The target is a DNA-directed RNA polymerase sigma-70 factor from Actinomycetes, possibly just one domain of it.

Target sequence: MREARFRALYADTYDDVLRFAQRRVDHSHAEDVVADAFLVAWRRFAEAPHRDDDLRAWLFGVARNCLLNARRGADRRSALAVRLADADPVVDPVPDLRLDLAAAWKRLSPAEQEALALAVFEDLTSAQAARVIGISATAYRLRLLRARRALRRHLEPAALPILDLRENPS

Starting nanobody, numbered sequentially along the chain: EVQLVESGGGLVQAGGSLRLSCVASGIDVRHSFLAWYRQPPGNERDWVATILRRKTAYADSVKGRFTVSRDNAKNTLYLQMNSLEPEDTATYYCWDNPNNIWGQGTLVTVSS

Here is the predicted structure of the unmutated complex.
Amino acid sequence: MREARFRALYADTYDDVLRFAQRRVDHSHAEDVVADAFLVAWRRFAEAPHRDDDLRAWLFGVARNCLLNARRGADRRSALAVRLADADPVVDPVPDLRLDLAAAWKRLSPAEQEALALAVFEDLTSAQAARVIGISATAYRLRLLRARRALRRHLEPAALPILDLRENPS
Amino acid sequence: EVQLVESGGGLVQAGGSLRLSCVASGIDVRHSFLAWYRQPPGNERDWVATILRRKTAYADSVKGRFTVSRDNAKNTLYLQMNSLEPEDTATYYCWDNPNNIWGQGTLVTVSS
């Protein structure tokens, strides 16, 4: 076991899971989601990936499931809307560009928001993000491509370099 | 300095109940990832229950019989053990995940 490996996971990912939850539920519920996610992960740690590179992504999958279970009628295929937080470190330093990005982001569908967030905020590979959502890597890459195009359509030209920094060569 | 001190162990008849306490210092039990483990005689330590904030998790072997809780004012973690079986005989430890600190343990003996 596993206590040392889980302890390292907990220490390394607590803030990431908290920010993941905070983008998807209000602040007052986010800490409960974090607690649920880590307790489910703890109980099911024998099912966790052997590769450390995949542990973080697996934990996001656990956290996503906790969020979906809290919502009536949702299943694993349901998309989770994601909001931009003021404290996100990937957001640009210019206030006007931040407002344009926030407005464009709100025009995305929940599926588009989720696909983009997993790549940008959770920093997952397409294979990892696909596993988190429960779709194929090919379907995820197509969803991500569509999300990037949709966001680009709603942005001023000055904001386009942000999208270029997040664009994946496939 | 983080310290955990267990108490409340003893001899109890099968079917009986017992409540264990773990008094913490150097951490705030309200925010800590805390667990109960047990070590049966001659065996490895086994996970029993975990608490983080308001959420709890239990090993299958104790689910429905054991309840973990805490008293934030006393900075104390509890394990309420009901419907005890001889297989529950063990030394019980509390554990603090972030600091990897264990208590000294408290012995529970369940007789037939």

All the structures and effects described here are computed predictions about the binding interface, not measurements.

The first candidate carries T50M, in CDR2, and its predicted interaction with the target is strengthened. Threonine rests against the target's L39 and hydrogen-bonds to its W42. Methionine gives up that bond and lies against both residues, while the binder's F33 and W95 lose touch with W42 and its N97 with the target's R7. A longer, flexible, nonpolar side chain seems to suit this greasy patch well enough to outweigh those losses. This candidate becomes the parent.

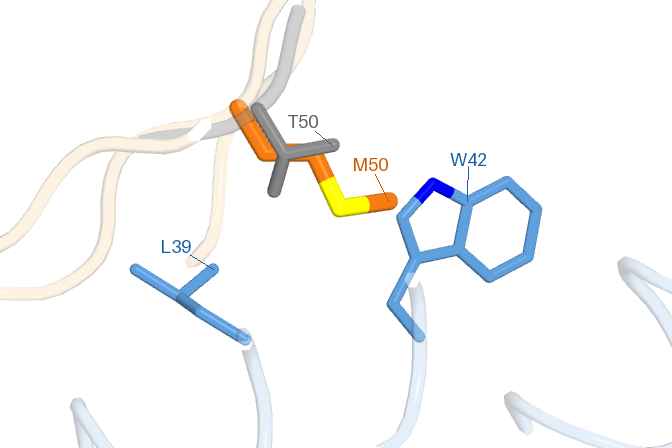
T50M beside the target's L39 and W42, with the old side chain in gray, the new one in orange and target residues in blue. The close-ups each come from a single predicted structure, whose polar contacts are dashed; only those that persist from model to model count as bonds in the text.

The outcome of R53E, also in CDR2, is no real change in predicted binding. Arginine forms salt bridges with the target's E31 and D32. Glutamate loses them and puts a like charge near E31, though it touches both E31 and A35 on the target; elsewhere, the binder's A57 leaves the target's R43. Tolerance of a charge reversal suggests that these salt bridges add little overall. The parent stays.

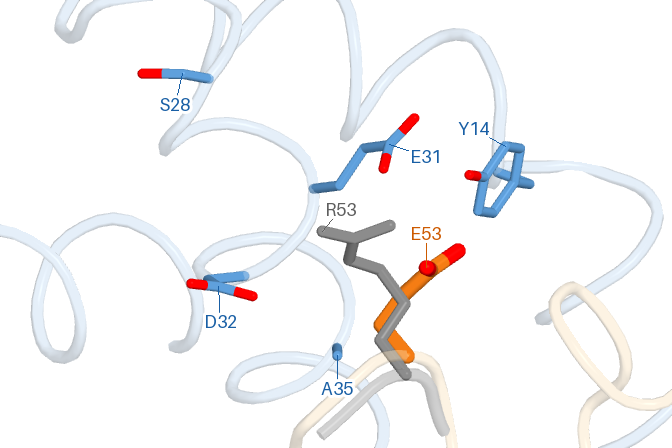
R53E with the target's Y14, E31, D32 and A35.

I'd call K55E a loser for predicted binding. This CDR2 lysine lies along the target's D32, A35 and D36, forming a salt bridge with D36. Glutamate trades the D32 contact for the target's L39 and sets its negative charge close to D36. The binder's R53 picks up a contact with A35, but replacing attraction with repulsion probably costs more. Charge appears to matter more here than at position 53, and K55 is retained.

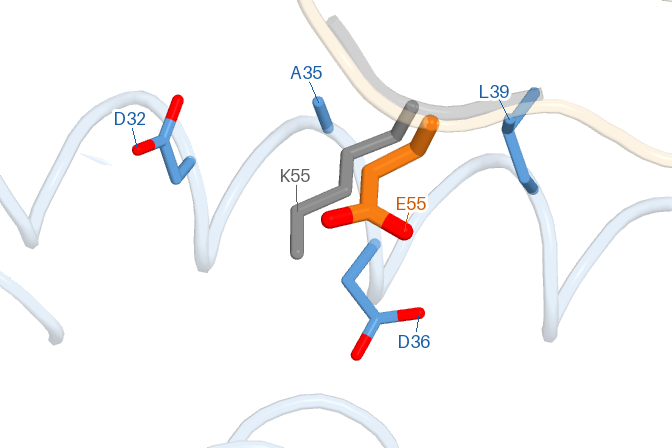
K55E with the target's D32, A35, D36 and L39.

R53Y yields a binder predicted to grip the target more firmly than the parent does. Tyrosine gives up arginine's salt bridges, but it sits against the target's E31 and A35 and hydrogen-bonds to its Y14. The neighboring binder residue L52 also gains contact with the target's F38. Glutamate reached A35 without benefit, so the likely advantage is a broad, uncharged ring whose hydroxyl can reach Y14. The parent now carries T50M and R53Y.

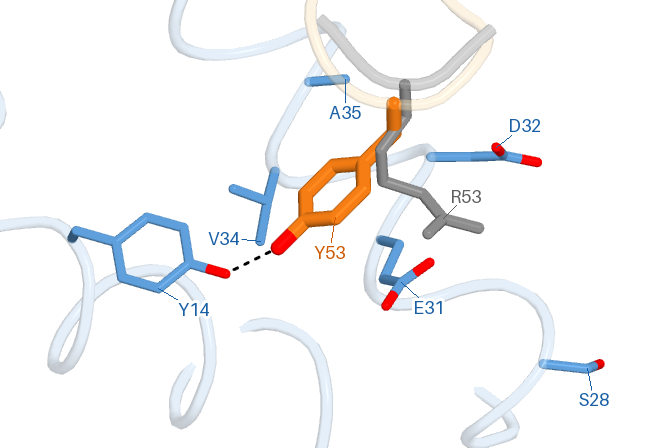
R53Y with the target's Y14, E31, D32 and A35.

In the N100L variant, the modelled interaction is greatly weakened. Both the original CDR3 asparagine and the leucine touch the target's R7, so the contacts do not explain the drop. The polar amide may suit the surroundings of arginine better, or it may help shape the loop. The mutation is discarded.

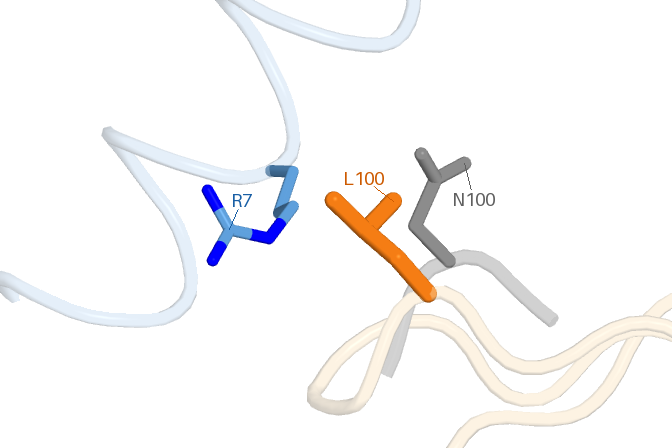
N100L next to the target's R7.

The outcome of L52A is a large predicted loss of binding. In CDR2, leucine spans the target's A35 and F38, whereas alanine reaches only A35. The binder's R54 also stops nestling against the target's D32, and its A57 comes away from the target's L39. Leucine's nonpolar bulk probably both fills space against the helix and helps seat the surrounding loop. The parent keeps L52.

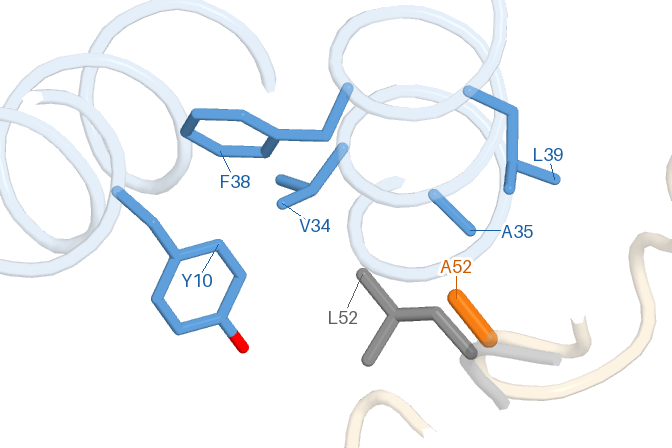
L52A with the target's A35, F38 and L39.

I'd call N97L, in CDR3, a winner for predicted binding. Asparagine only grazes the target's F6, R7 and Y10. Leucine settles against all of them, and its backbone hydrogen-bonds to R7. The binder's W95 now touches R7 too, and the backbone of its P98 gains a hydrogen bond to the same residue. A nonpolar side chain plausibly fits between the aromatic rings and the carbon stem of arginine, drawing the loop into place. N97L joins T50M and R53Y in the parent.

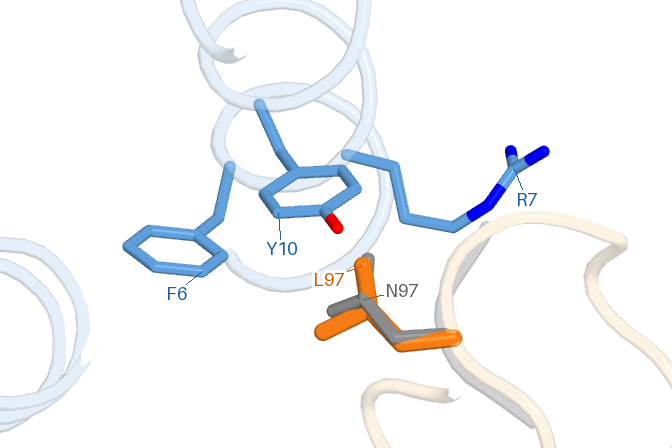
N97L with the target's F6, R7 and Y10.

L97D yields a binder expected to hold the target far less firmly than the parent. Aspartate still touches the target's R7 but loses its F6 and Y10. The backbone hydrogen bonds from binder positions 97 and 98 disappear, as does the binder's W95 contact with R7. A nearby arginine might seem to invite an acid, yet no salt bridge forms. Taken with asparagine's loose fit, this suggests a site that favors nonpolar surface. L97 stays.

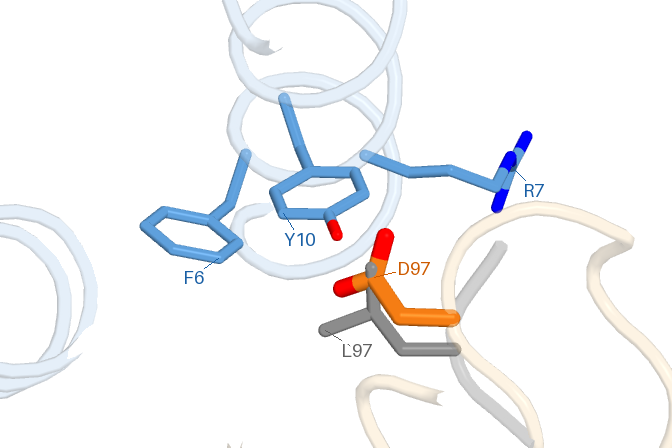
L97D with the target's F6, R7 and Y10.

With T56G, the predicted interaction is preserved. Threonine and glycine alike just brush the target's L39 from CDR2, and the binder's Y53 gains a contact with the target's V34. The side chain at 56 seems to contribute little, and the parent is unchanged.

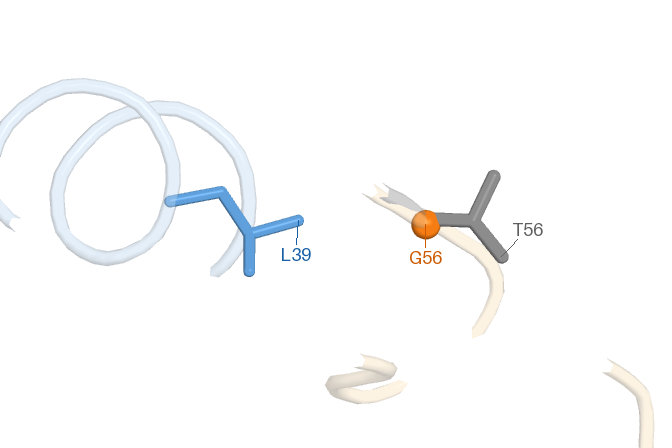
T56G near the target's L39.

The outcome of F33L, in CDR1, is essentially unchanged binding in the model. Phenylalanine touches the target's F6, Y10, F38 and L39, while leucine keeps only Y10. The binder's A57 gains contact with the target's R43. The ring looks central to this hydrophobic cluster, and the contacts do not make clear why removing it costs so little. The parent keeps F33.

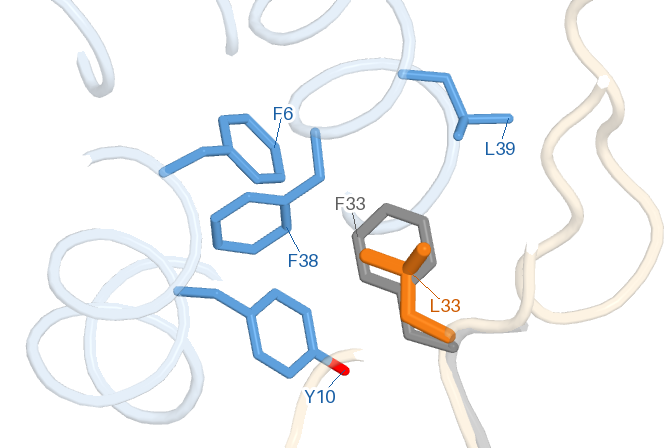
F33L with the target's F6, Y10, F38 and L39.

I'd call F33I neutral for predicted binding. Isoleucine likewise retains only the target's Y10 from among the ring's partners, and the binder's A57 again meets the target's R43. Branching closer to the backbone makes no evident difference, and the mutation is not adopted.

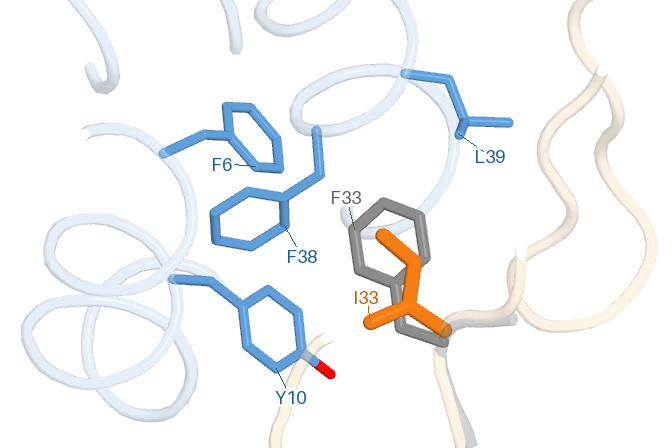
F33I with the target's F6, Y10, F38 and L39.

F33V yields a binder predicted to grip about as firmly as the parent. Valine is smaller still, yet it keeps the contact with the target's Y10, and the binder's A57 once more reaches the target's R43. A modest nonpolar side chain may be all that position 33 needs, although none of these replacements improves on phenylalanine, which remains.

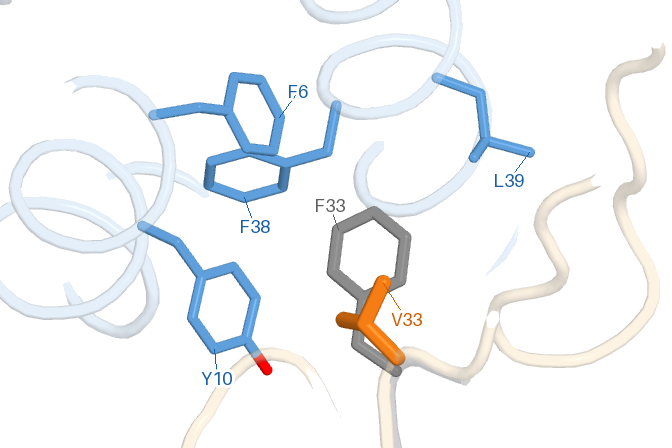
F33V with the target's F6, Y10, F38 and L39.

In the P98Q variant, the computed interaction holds steady. Like the CDR3 proline it replaces, glutamine leans on the target's Y10 and hydrogen-bonds through its backbone to the target's R7. Elsewhere, the binder's A57 gains the target's R43 and its L52 loses the target's F38. Proline's rigid ring seems dispensable, but the parent stays as it is.

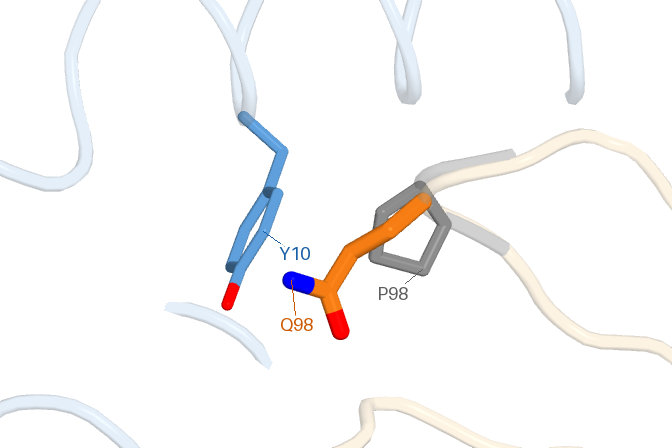
P98Q beside the target's Y10.

The outcome of N99Q is no appreciable shift in predicted binding. Asparagine sits at the fringe of the CDR3 contact, scarcely reaching the target's R7, and glutamine does the same. Lengthening the amide side chain finds no new partner, so N99 is kept.

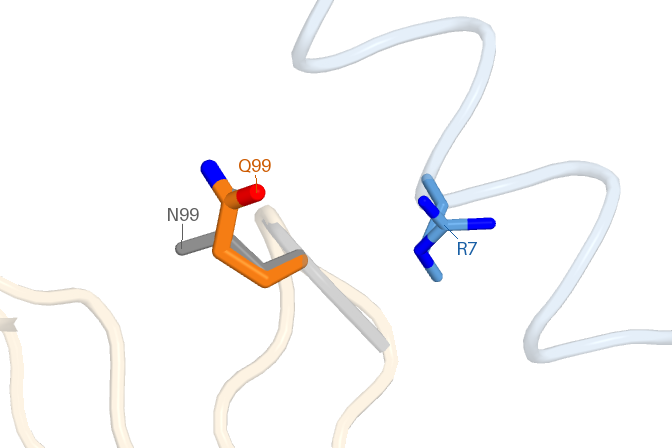
N99Q near the target's R7.

I'd rate P98T as neutral for modelled binding. Threonine only skims the target's R7 and Y10, without proline's backbone hydrogen bond or its close fit to Y10. Those contacts therefore seem to be minor contributors, even though the bond first appeared alongside the gain from N97L. The parent retains proline.

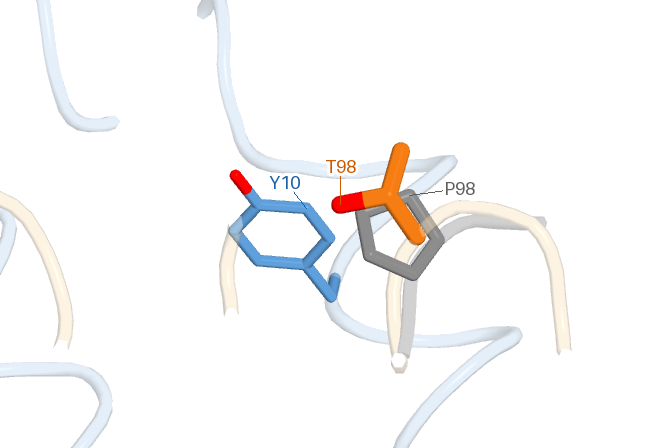
P98T beside the target's Y10.

A57L gives a binder whose expected grip matches the parent's. In CDR2, alanine touches the target's L39, and leucine keeps that contact while extending to the target's R43. There is room for more bulk, but the added contact brings no evident benefit, and the mutation is not carried forward.

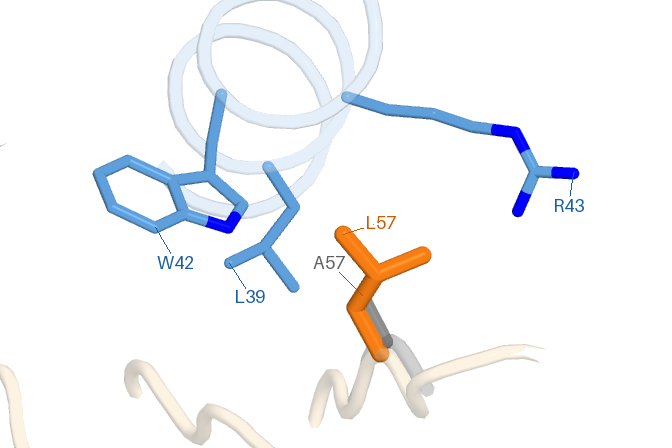
A57L with the target's L39, W42 and R43.

With P98G, the predicted interaction is maintained. Glycine loses proline's contact with the target's Y10 but keeps the hydrogen bond to its R7, which needs only the backbone. Together with glutamine and threonine, this suggests that position 98 asks little of its side chain. The parent is unchanged.

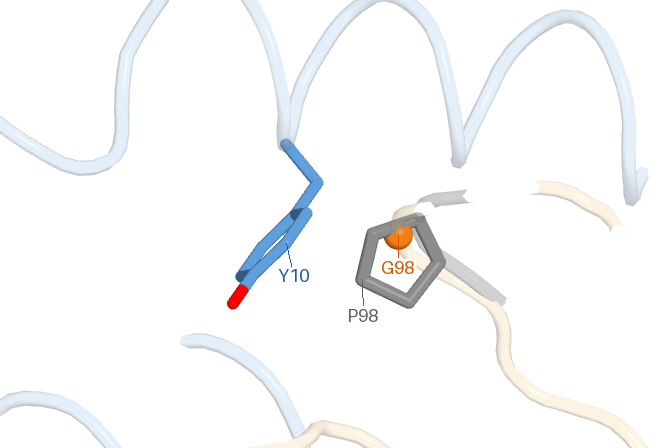
P98G beside the target's Y10.

The outcome of T56Y is predicted binding on a par with the parent's. Despite its size, tyrosine makes only the same glancing contact with the target's L39 as threonine, while the binder's A57 picks up the target's R43. With glycine also tolerated, this position appears peripheral, and T56 stays.

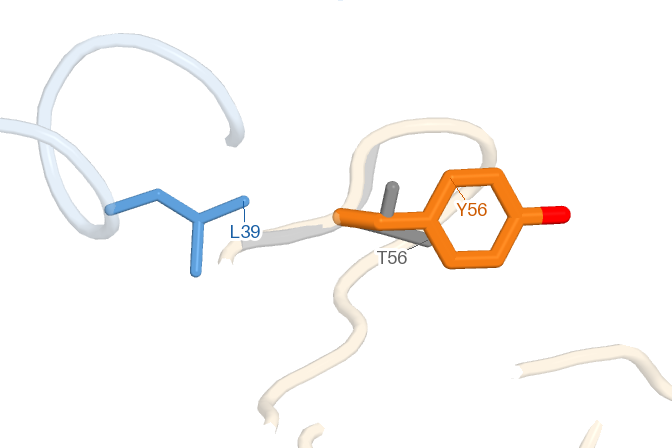
T56Y near the target's L39.

The best design overall combines T50M, R53Y and N97L. It is predicted to bind far better than the starting nanobody, and its modelled interface is a confident one.

Final sequence: EVQLVESGGGLVQAGGSLRLSCVASGIDVRHSFLAWYRQPPGNERDWVAMILYRKTAYADSVKGRFTVSRDNAKNTLYLQMNSLEPEDTATYYCWDLPNNIWGQGTLVTVSS

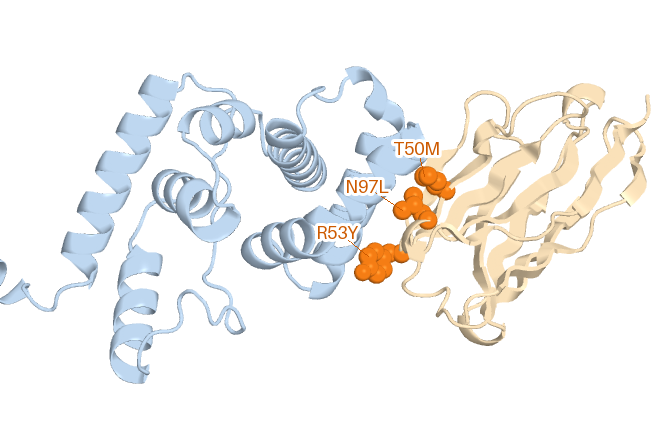
The final complex, with the target in pale blue, the binder in pale orange and the side chains that differ from the start as orange spheres.

On this helical surface, the predictions favor well-placed nonpolar side chains with a few specific polar partners. They favor methionine at binder position 50 against the target's L39 and W42, leucine at 52 against its A35 and F38, and leucine at 97 against its F6, R7 and Y10. At 53 they prefer a tyrosine that reaches the target's Y14, at 55 a positive charge facing its D36, and at 100 asparagine over leucine. The binder's Y37, W47, R54 and W95 also contact the target but were never varied, so their importance is untested.

Binder position 33 accepts smaller nonpolar residues, and positions 56, 57, 98 and 99 tolerate the changes tried without a predicted gain. The changes to avoid, according to the predictions, are an acid at 55 or 97, trimming 52 to alanine, and leucine at 100.